Mutating a nanobody against a Streptomyces amine oxidase

The nanobody covers a patch of strands and adjoining loops on an amine oxidase from an unclassified Streptomyces. Aromatic rings lie beside charged side chains here, so the surface offers both nonpolar packing and polar partners. All structures and binding outcomes below are computed, and none has been tested by experiment.

Target sequence: MADLKATVTWTDVREALPREGVPVAAAITGRYPAGSEDGDAAPGEEFWLVATMYFTPRHFDNGEVTRDCFVDSDGVIRFPCTPGSDGGVTHWAELPTLPGTRTHFLGGEEVGPALRNAWRTASDT

Starting nanobody: QVQLQESGGGLVQAGGSLRLSCAVSGISVGLISMYWYRQAPGKQRELVAIIYAGGITNYADSAKGRFTISRDNTKNTVYLQMDNLKPEDTAVYYCNAELDKVEYWGQGTQVTVSS

This is the structural model for those sequences.
């Protein structure tokens, strides 16, 4: 039995933003700090972290509305940014489905109905 | 082209419940984030609840645990279920949407909670 494969396409946030409130893979840019970390990367070299986030035009944050941001499940807020920035989201990708299966994404519109269906018994039909 | 029309407001006693509706035309409610705001007399308009296009919801602290935003894509309508109402919930309630940086507002529906 071979491994299951799926293609992921990364979209630059400057070209398009994801559908609001849909969990996506977010590429968060960062830079290695200056100093003693000399073996693995040059100071200031760019790297990316990947996290699951959703984009929103409005989010409650500390009693205020924060606009046009990505939010993760811990409530961490990040903003769309250009490559070369620090701490922002440069790219996003649709989360892959598991090929040949029914896949639902946590935090998406379909999660509630899917969980209810998965927990129904024969007596409930 | 996008039009929003609220309904379902009225007078209700404290501790009661009320369900507001926002009928939407010109766009499918499943494709856009929808918002409920309220404005009490003499106060600034404040955001109460959000339902994002993808279905995730978010609430102001004053609404958490008592209010529920939902939508029905077949009726193209957004709802605000308000439970355990308090006199301080008295306000005009507005539904709101933003499309291509343009905001759309309904005319509002009055909610009055008597003690």
């Amino acid at each position: 039995m071979a491994d299951l494969k799926a293609t992921v396409t990364w979209t630059d946030v400057r070209e398009a933003l994801p559908r609001e409130g849909v969990p996506v893979a977010a590429a968060i840019t960062g830079r290695y700090p200056a100093g003693s970390e000399d073996g693995d990367a040059a100071p200031g070299e760019e790297f990316w972290l990947v996290a699951t986030m959703y984009f929103t035009p409005r989010h409650f944050d500390n009693g205020e509305v924060t606009r046009d941001c990505f939010v993760d499940s811990d409530g961490v807020i990040r903003f769309p940014c250009t490559p070369g920035s620090d701490g922002g989201v440069t790219h996003w990708a649709e989360l892959p489905t598991l090929p040949g299966t029914r896949t639902h994404f946590l935090g998406g519109e379909e999660v509630g109905p899917a969980l209810r269906n998965a927990w129904r018994t024969a007596s409930d039909t | 082209q996008v039009q929003l029309q609220e309904s379902g407001g009225g007078l209700v006693q404290a501790g009661g419940s009320l369900r507001l509706s926002c009928a939407v035309s010109g766009i499918s409610v499943g494709l856009i984030s929808m918002y409920w705001y309220r404005q009490a007399p003499g106060k600034q308009r404040e955001l109460v609840a959000i339902i994002y296009a993808g279905g995730i919801t978010n609430y102001a602290d004053s609404a958490k645990g008592r209010f529920t935003i939902s939508r029905d894509n077949t009726k193209n309508t957004v709802y605000l279920q308000m439970d355990n109402l308090k006199p301080e919930d008295t306000a005009v309630y507005y539904c709101n949407a933003e499309l291509d940086k343009v905001e759309y507002w309904g005319q509002g529906t009055q909610v009055t909670v008597s003690s």

Residues are numbered sequentially along each chain, without an antibody numbering scheme. At the start, the binder's CDR1 and CDR2 loops meet the target loop spanning Arg19 to Gly21. CDR2, CDR3 and part of the framework cover target Tyr54 to Phe60. Each variant is built from and compared with the parent sequence, meaning the best design so far.

The first variant is p.Tyr35Arg/p.Asn96Gly. Binder Tyr35 in CDR1 rests against target Arg58, and Asn96 in CDR3 hydrogen-bonds to it. Predicted binding is weaker. The variant cannot be placed reliably, so its contacts are unknown, but a positive charge near Arg58 and the removal of a polar partner could each be costly.

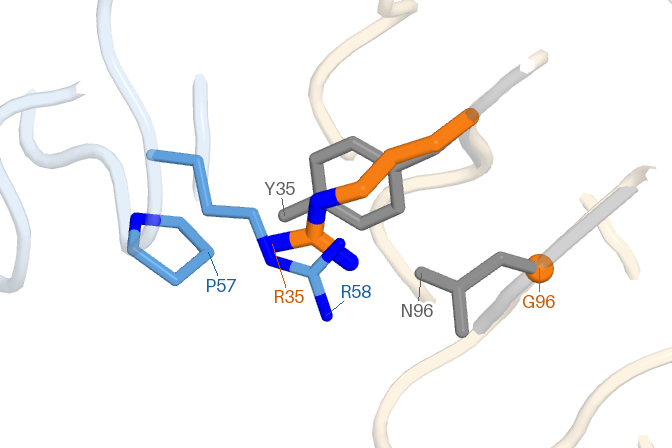
Mutations p.Tyr35Arg/p.Asn96Gly are overlaid on the parent pose near target Pro57 and Arg58, with old side chains gray, new ones orange and target residues blue. The close-ups each come from a single predicted structure, whose polar contacts are dashed; the text follows the consensus of the predictions, so the two can differ.

In p.Gly30Ile/p.Gly54Arg, two binder glycines acquire side chains. Their backbones hydrogen-bond to target Arg19 and the backbone of Glu20, respectively. Predicted binding is about the same, and the parent sequence stays. Binder Ile30 grazes target Glu110, and binder Arg54 lies against target Tyr54. The pose shifts, with binder Tyr52 gaining contacts to target His59 and Phe60 while some packing on Gly21, Arg58 and Val65 disappears. These gains and losses may cancel.

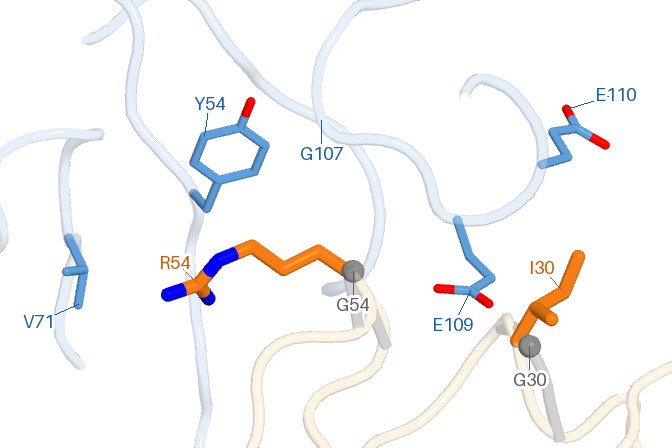
Mutations p.Gly30Ile/p.Gly54Arg appear near target Tyr54, Glu109 and Glu110, with the parent overlaid on the new pose.

Next, p.Tyr35Gln/p.Ile56His replaces the ring beside target Arg58 and a CDR2 isoleucine that touches target Gly21 and Tyr54. The result is weaker predicted binding, with no dependable pose. Both replacements are more polar, so poorer packing is plausible at either site.

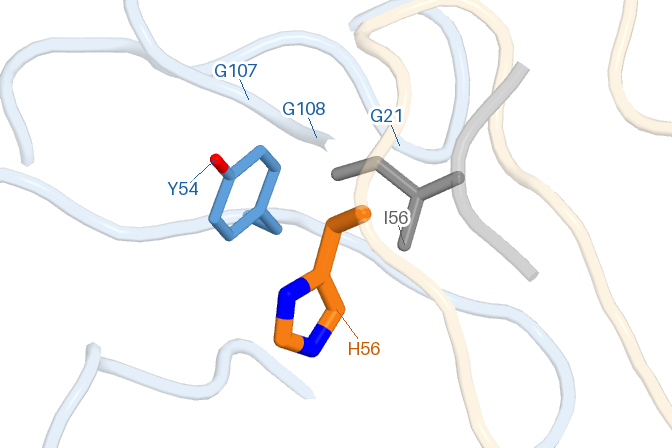
Mutation p.Ile56His is shown with target Gly21, Tyr54, Gly107 and Gly108.

Variant p.Tyr52Phe/p.Asn96Tyr removes a hydroxyl from CDR2 and enlarges a partner of target Arg58. Binder Tyr52 lies across target Glu20, Gly21, Tyr54 and Thr56, and hydrogen-bonds to Thr56 and the Arg58 backbone. Binding is predicted to weaken, and the placement is uncertain. Phenylalanine cannot make those hydrogen bonds, but crowding at position 96 could equally be responsible.

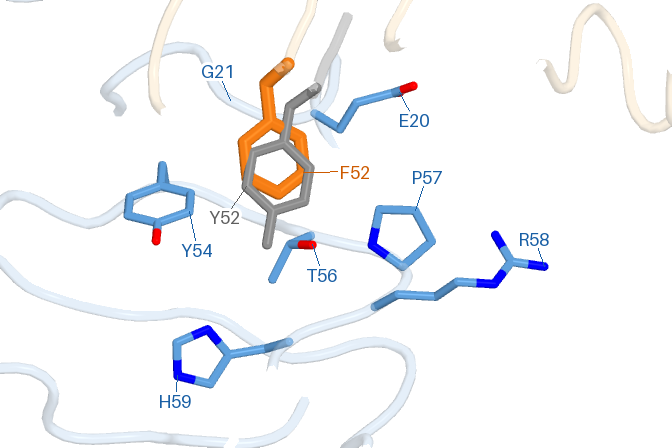
Mutation p.Tyr52Phe is drawn among target Glu20, Gly21, Tyr54, Thr56 and Arg58.

With p.Tyr35Glu/p.Tyr52Thr, the binder exchanges the rings lying against target Arg58 and around target Thr56 for smaller polar groups. Predicted binding weakens, and no trustworthy pose emerges. Glutamate could in principle pair with Arg58, but any such attraction apparently fails to make up for replacing both rings.

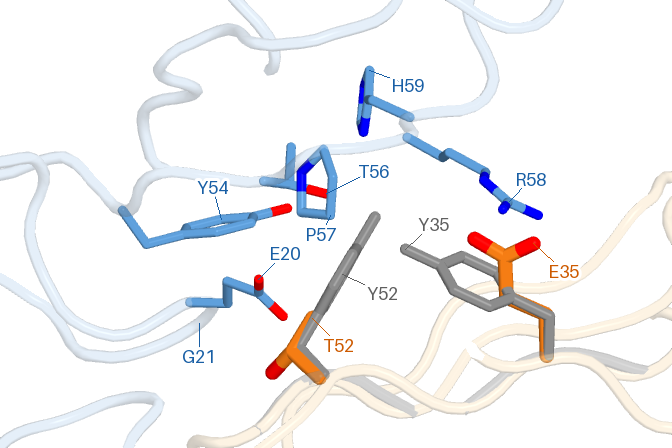
Mutations p.Tyr35Glu/p.Tyr52Thr are overlaid on the parent pose beside target Glu20, Tyr54, Thr56 and Arg58.

In p.Ala53Glu/p.Lys101Gly, the old CDR2 alanine hydrogen-bonds through its backbone to target Arg19, and the CDR3 lysine forms a salt bridge with target Asp68. Predicted binding is stronger, and both mutations enter the parent sequence. Binder Glu53 packs against target Arg19 and Glu20 and forms a salt bridge with Arg19, although it sits near the like charge of Glu20. Binder Gly101 has no lasting contact, and Gly30 loses its bond to Arg19. The new charge pair is a likely contributor, but neither mutation is tested alone.

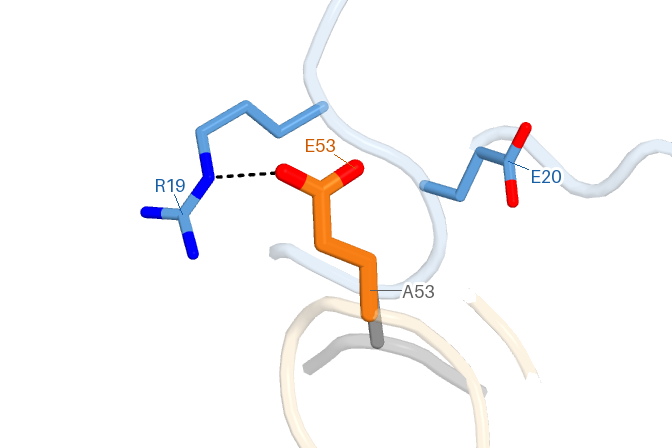
Mutation p.Ala53Glu is shown beside target Arg19 and Glu20.

Variant p.Tyr52His/p.Tyr59Asp changes two CDR2 tyrosines. The first now touches target Gly21, Tyr54, Thr56 and Pro57 and retains both hydrogen bonds, while the second only brushes target Phe60. Weaker predicted binding follows, without a reliable pose. The smaller, more polar histidine may fit less well, though the added charge at 59 could also matter.

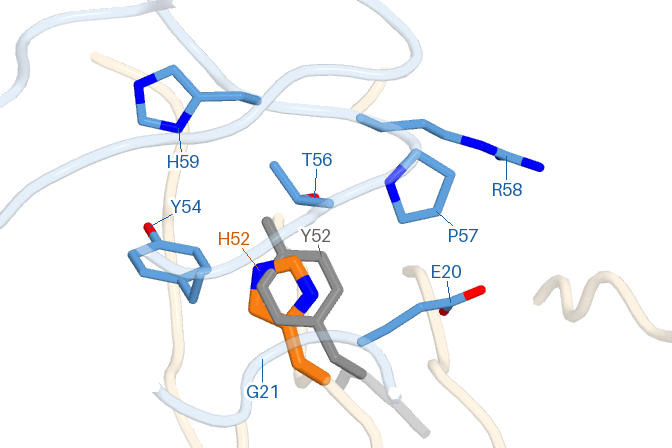
Mutation p.Tyr52His appears with target Gly21, Tyr54, Thr56, Pro57 and Arg58.

Both positions in p.Ser33Tyr/p.Gly54Ser hydrogen-bond to target Glu20, with Gly54 doing so backbone to backbone. Predicted binding is much weaker, and the new contacts cannot be assigned. Since position 54 accepts arginine in an earlier pairing, suspicion falls on a bulky ring replacing the small Ser33, although Ser54 is not cleared.

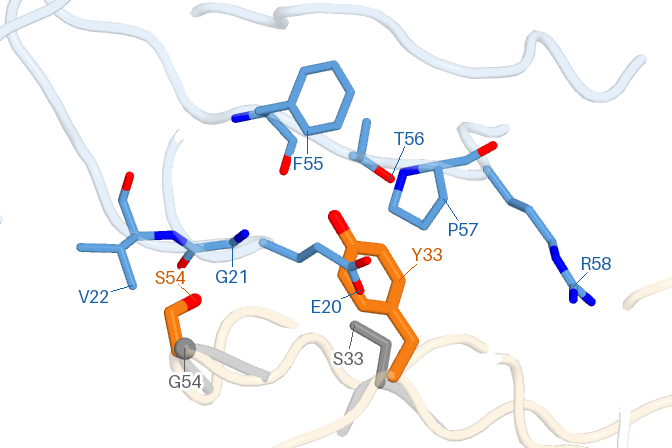
Mutations p.Ser33Tyr/p.Gly54Ser are overlaid on the parent pose near target Glu20, Gly21 and Thr56.

In p.Tyr59Arg/p.Glu103Leu, one mutation replaces the tyrosine skimming target Phe60, and the other a CDR3 glutamate that forms a salt bridge with target Arg58. The prediction is weaker binding, with the pose unresolved. Leucine cannot supply the countercharge, which offers a simple explanation, but the effect of Arg59 is unknown.

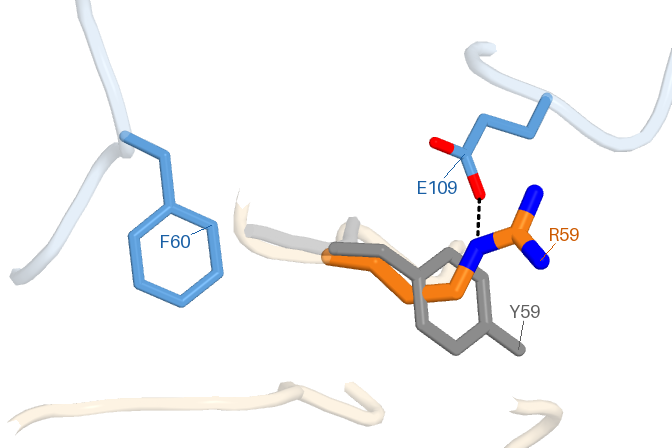
Mutation p.Tyr59Arg is drawn with target Phe60 and Glu109.

Variant p.Glu98Asp/p.Glu103Leu combines that same leucine with a shortening of binder Glu98, which forms salt bridges with target Arg58 and Arg67. Here predicted binding is far weaker, and no pose can be trusted. Aspartate keeps the charge but has less reach, so Arg58 may be deprived of both acidic partners at once.

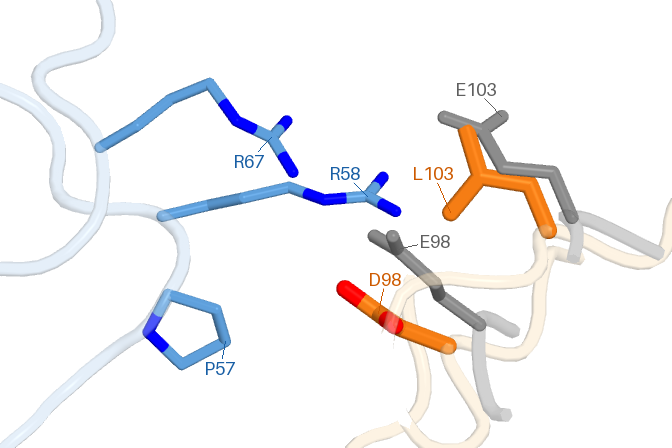
Mutations p.Glu98Asp/p.Glu103Leu are overlaid on the parent pose by target Pro57, Arg58 and Arg67.

Next comes p.Tyr52Leu/p.Asp100Arg. Binder Tyr52 packs around target Thr56 and hydrogen-bonds to it and the Arg58 backbone, whereas Asp100 in CDR3 has no persistent target contact. Predicted binding is much stronger, and this variant becomes the parent sequence. Leu52 nestles against target Glu20, Gly21, Tyr54 and Thr56 without either hydrogen bond, suggesting that a compact nonpolar group suits the site. Arg100 finds no steady partner, but the charge reversal could act at a distance or through loop shape, so the credit cannot be divided.

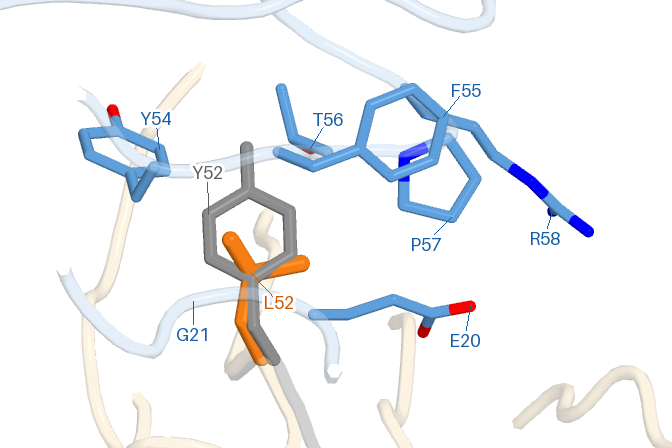
Mutation p.Tyr52Leu is shown among target Glu20, Gly21, Tyr54 and Thr56.

Variant p.Glu53Asn/p.Gly54Asn alters the residues that supply the salt bridge to target Arg19 and the backbone bond to Glu20. Binding is predicted to be much weaker. Asn53 hardly reaches either target residue, while Asn54 touches target Gly21 and hydrogen-bonds to its backbone. Binder Glu98 regains a salt bridge to target Arg67 that the current parent lacks, but framework Arg71 loses one to target Glu109. A looser hold on Arg19 and Glu20 probably contributes to the decline.

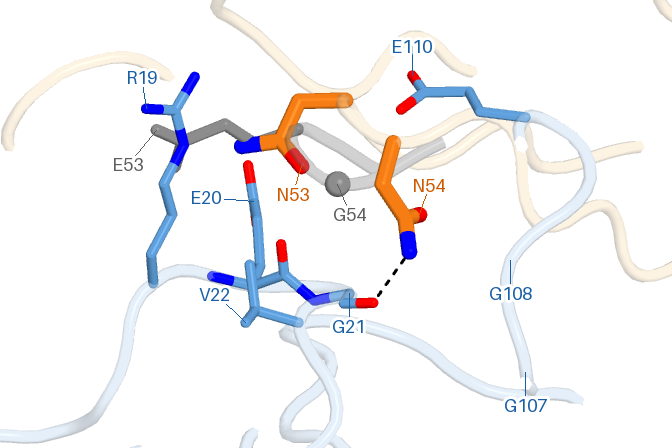
Mutations p.Glu53Asn/p.Gly54Asn appear beside target Arg19, Glu20 and Gly21.

In p.Leu31Asp/p.Asn58Gln, the CDR1 leucine has no regular contact, while the CDR2 asparagine hydrogen-bonds to target His59 and the Phe60 backbone and rests on Phe60. Predicted binding is essentially unchanged, so neither mutation is kept. Gln58 preserves those interactions and adds packing on His59, and Asp31 remains unengaged, consistent with a largely undisturbed interface.

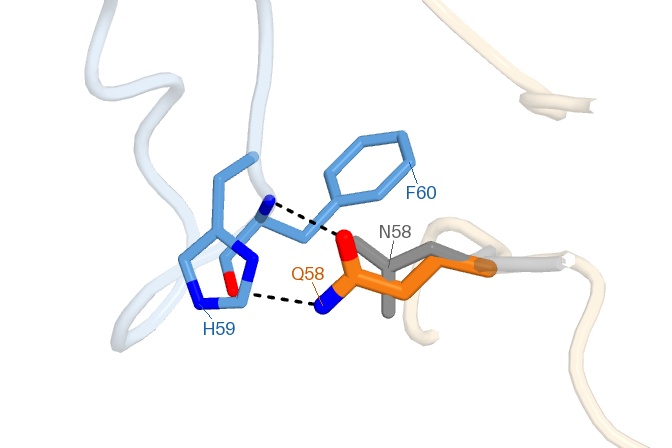
Mutation p.Asn58Gln is drawn beside target His59 and Phe60.

Two CDR2 isoleucines change in p.Ile50Phe/p.Ile56Thr. Ile50 lies against target Arg58 and Phe60, and Ile56 against target Gly21 and Tyr54. Predicted binding comes out weaker. Phe50 adds contact with target His59, while binder Thr56 bonds to the Gly21 backbone and touches target Tyr54 and Glu110. Again, binder Glu98 gains its bridge to Arg67 as Arg71 loses its bridge to Glu109. These contacts do not clearly explain the result.

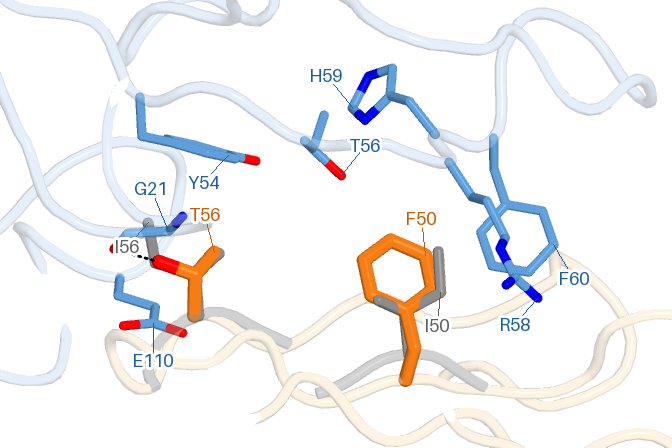
Mutations p.Ile50Phe/p.Ile56Thr are shown with target Gly21, Tyr54, Arg58, His59, Phe60 and Glu110.

Variant p.Ser33Lys/p.Asn96Trp enlarges two small residues that hydrogen-bond to target Glu20 and Arg58, respectively. Much weaker binding is predicted, and the binder's position is uncertain. Although lysine complements the charge of Glu20, one or both sites may lack room for a large side chain.

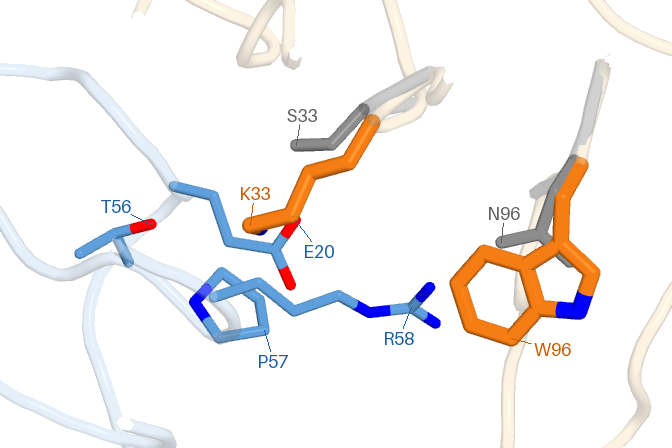
Mutations p.Ser33Lys/p.Asn96Trp are overlaid on the parent pose near target Glu20, Thr56, Pro57 and Arg58.

In p.Gly30Ser/p.Asn58Gln, a glycine now lacking steady contact changes along with the partner of target His59 and Phe60. Predicted binding stays about level, and the parent sequence is retained. Ser30 just brushes target Arg19, and Gln58 keeps the hydrogen bonds. Binder Arg71 loses its salt bridge to target Glu109, suggesting that this bridge is dispensable.

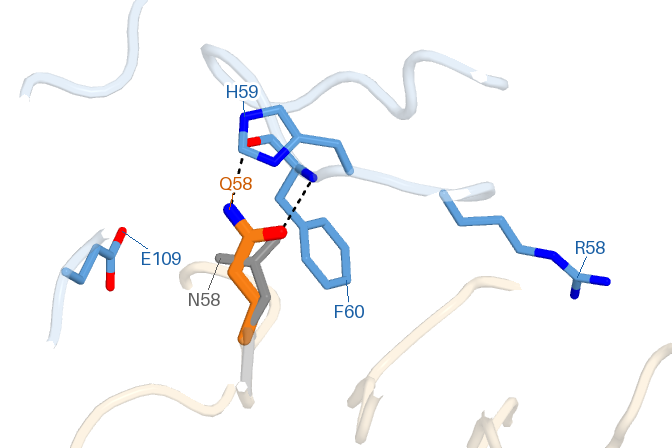
Mutation p.Asn58Gln appears with target Arg58, His59, Phe60 and Glu109.

Variant p.Asn58Gln/p.Leu99Ile pairs the same change beside target His59 and Phe60 with one at a CDR3 leucine that has no stable contact. There is no appreciable change in predicted binding, and the parent sequence stands. Gln58 maintains the asparagine's contacts, and Ile99 gains none. Binder Glu98 recovers its bridge to target Arg67 without evident benefit.

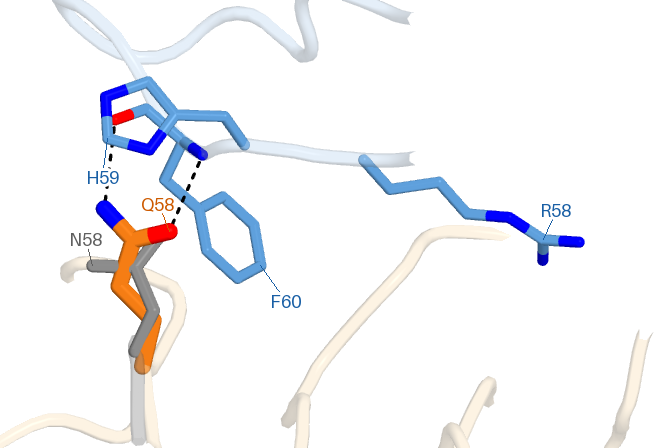
Mutation p.Asn58Gln is shown near target Arg58, His59 and Phe60.

In p.Met34Ser/p.Asn58Gln, the partner of target His59 and Phe60 changes together with a CDR1 methionine that does not consistently touch the target. Predicted binding is again similar, and the variant is not carried forward. Ser34 makes no lasting contact, Gln58 retains both hydrogen bonds, and binder Leu52 loses its packing on target Glu20. Either amide seems able to serve at position 58.

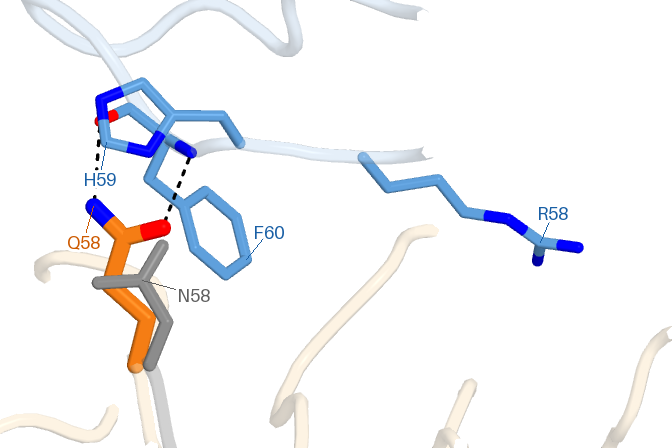
Target Arg58, His59 and Phe60 are drawn around mutation p.Asn58Gln.

The best design overall is p.Tyr52Leu/p.Ala53Glu/p.Asp100Arg/p.Lys101Gly. Its predicted binding is much stronger than that of the starting nanobody, and its interface is modelled with confidence.

Final sequence: QVQLQESGGGLVQAGGSLRLSCAVSGISVGLISMYWYRQAPGKQRELVAIILEGGITNYADSAKGRFTISRDNTKNTVYLQMDNLKPEDTAVYYCNAELRGVEYWGQGTQVTVSS

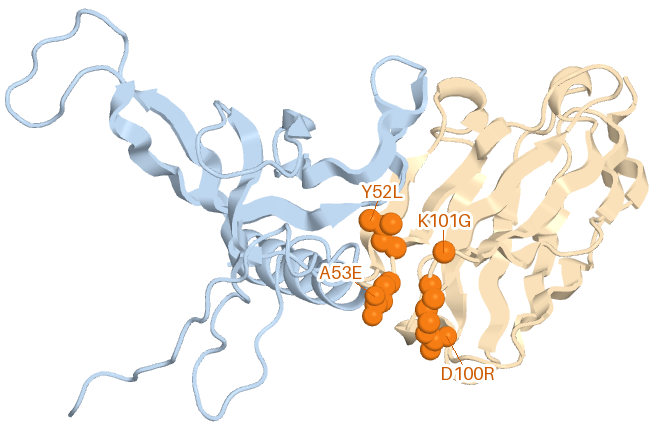
The final complex shows the target in pale blue and the binder in pale orange, with side chains that differ from the start as orange spheres.

The predictions favor a binder that surrounds target Arg58, with packing from Tyr35 and Ile50, hydrogen bonds from Tyr37 and Asn96, and negative charge from Glu98 and Glu103. Beside it, target Phe60 is covered by binder Leu47, Ile50, Ala60 and an amide at 58, either asparagine or glutamine, which also bonds to target His59.

Around target Arg19 to Gly21 and Tyr54, they favor a small hydrogen-bonding residue at binder position 33, aliphatic side chains at 52 and 56, and glutamate at 53 facing Arg19. Glycine at 54 preserves the backbone bond to Glu20, although arginine is tolerated in a shifted pose. Arg100 and Gly101 accompany the predicted gains without steady contacts of their own.

Because every variant carries two mutations, these single-position preferences remain inferences. Within that limit, the predictions argue against bulky residues at 33 or 96, polar replacements for Tyr35 or Ile56, and removing the acids that face target Arg19 and Arg58.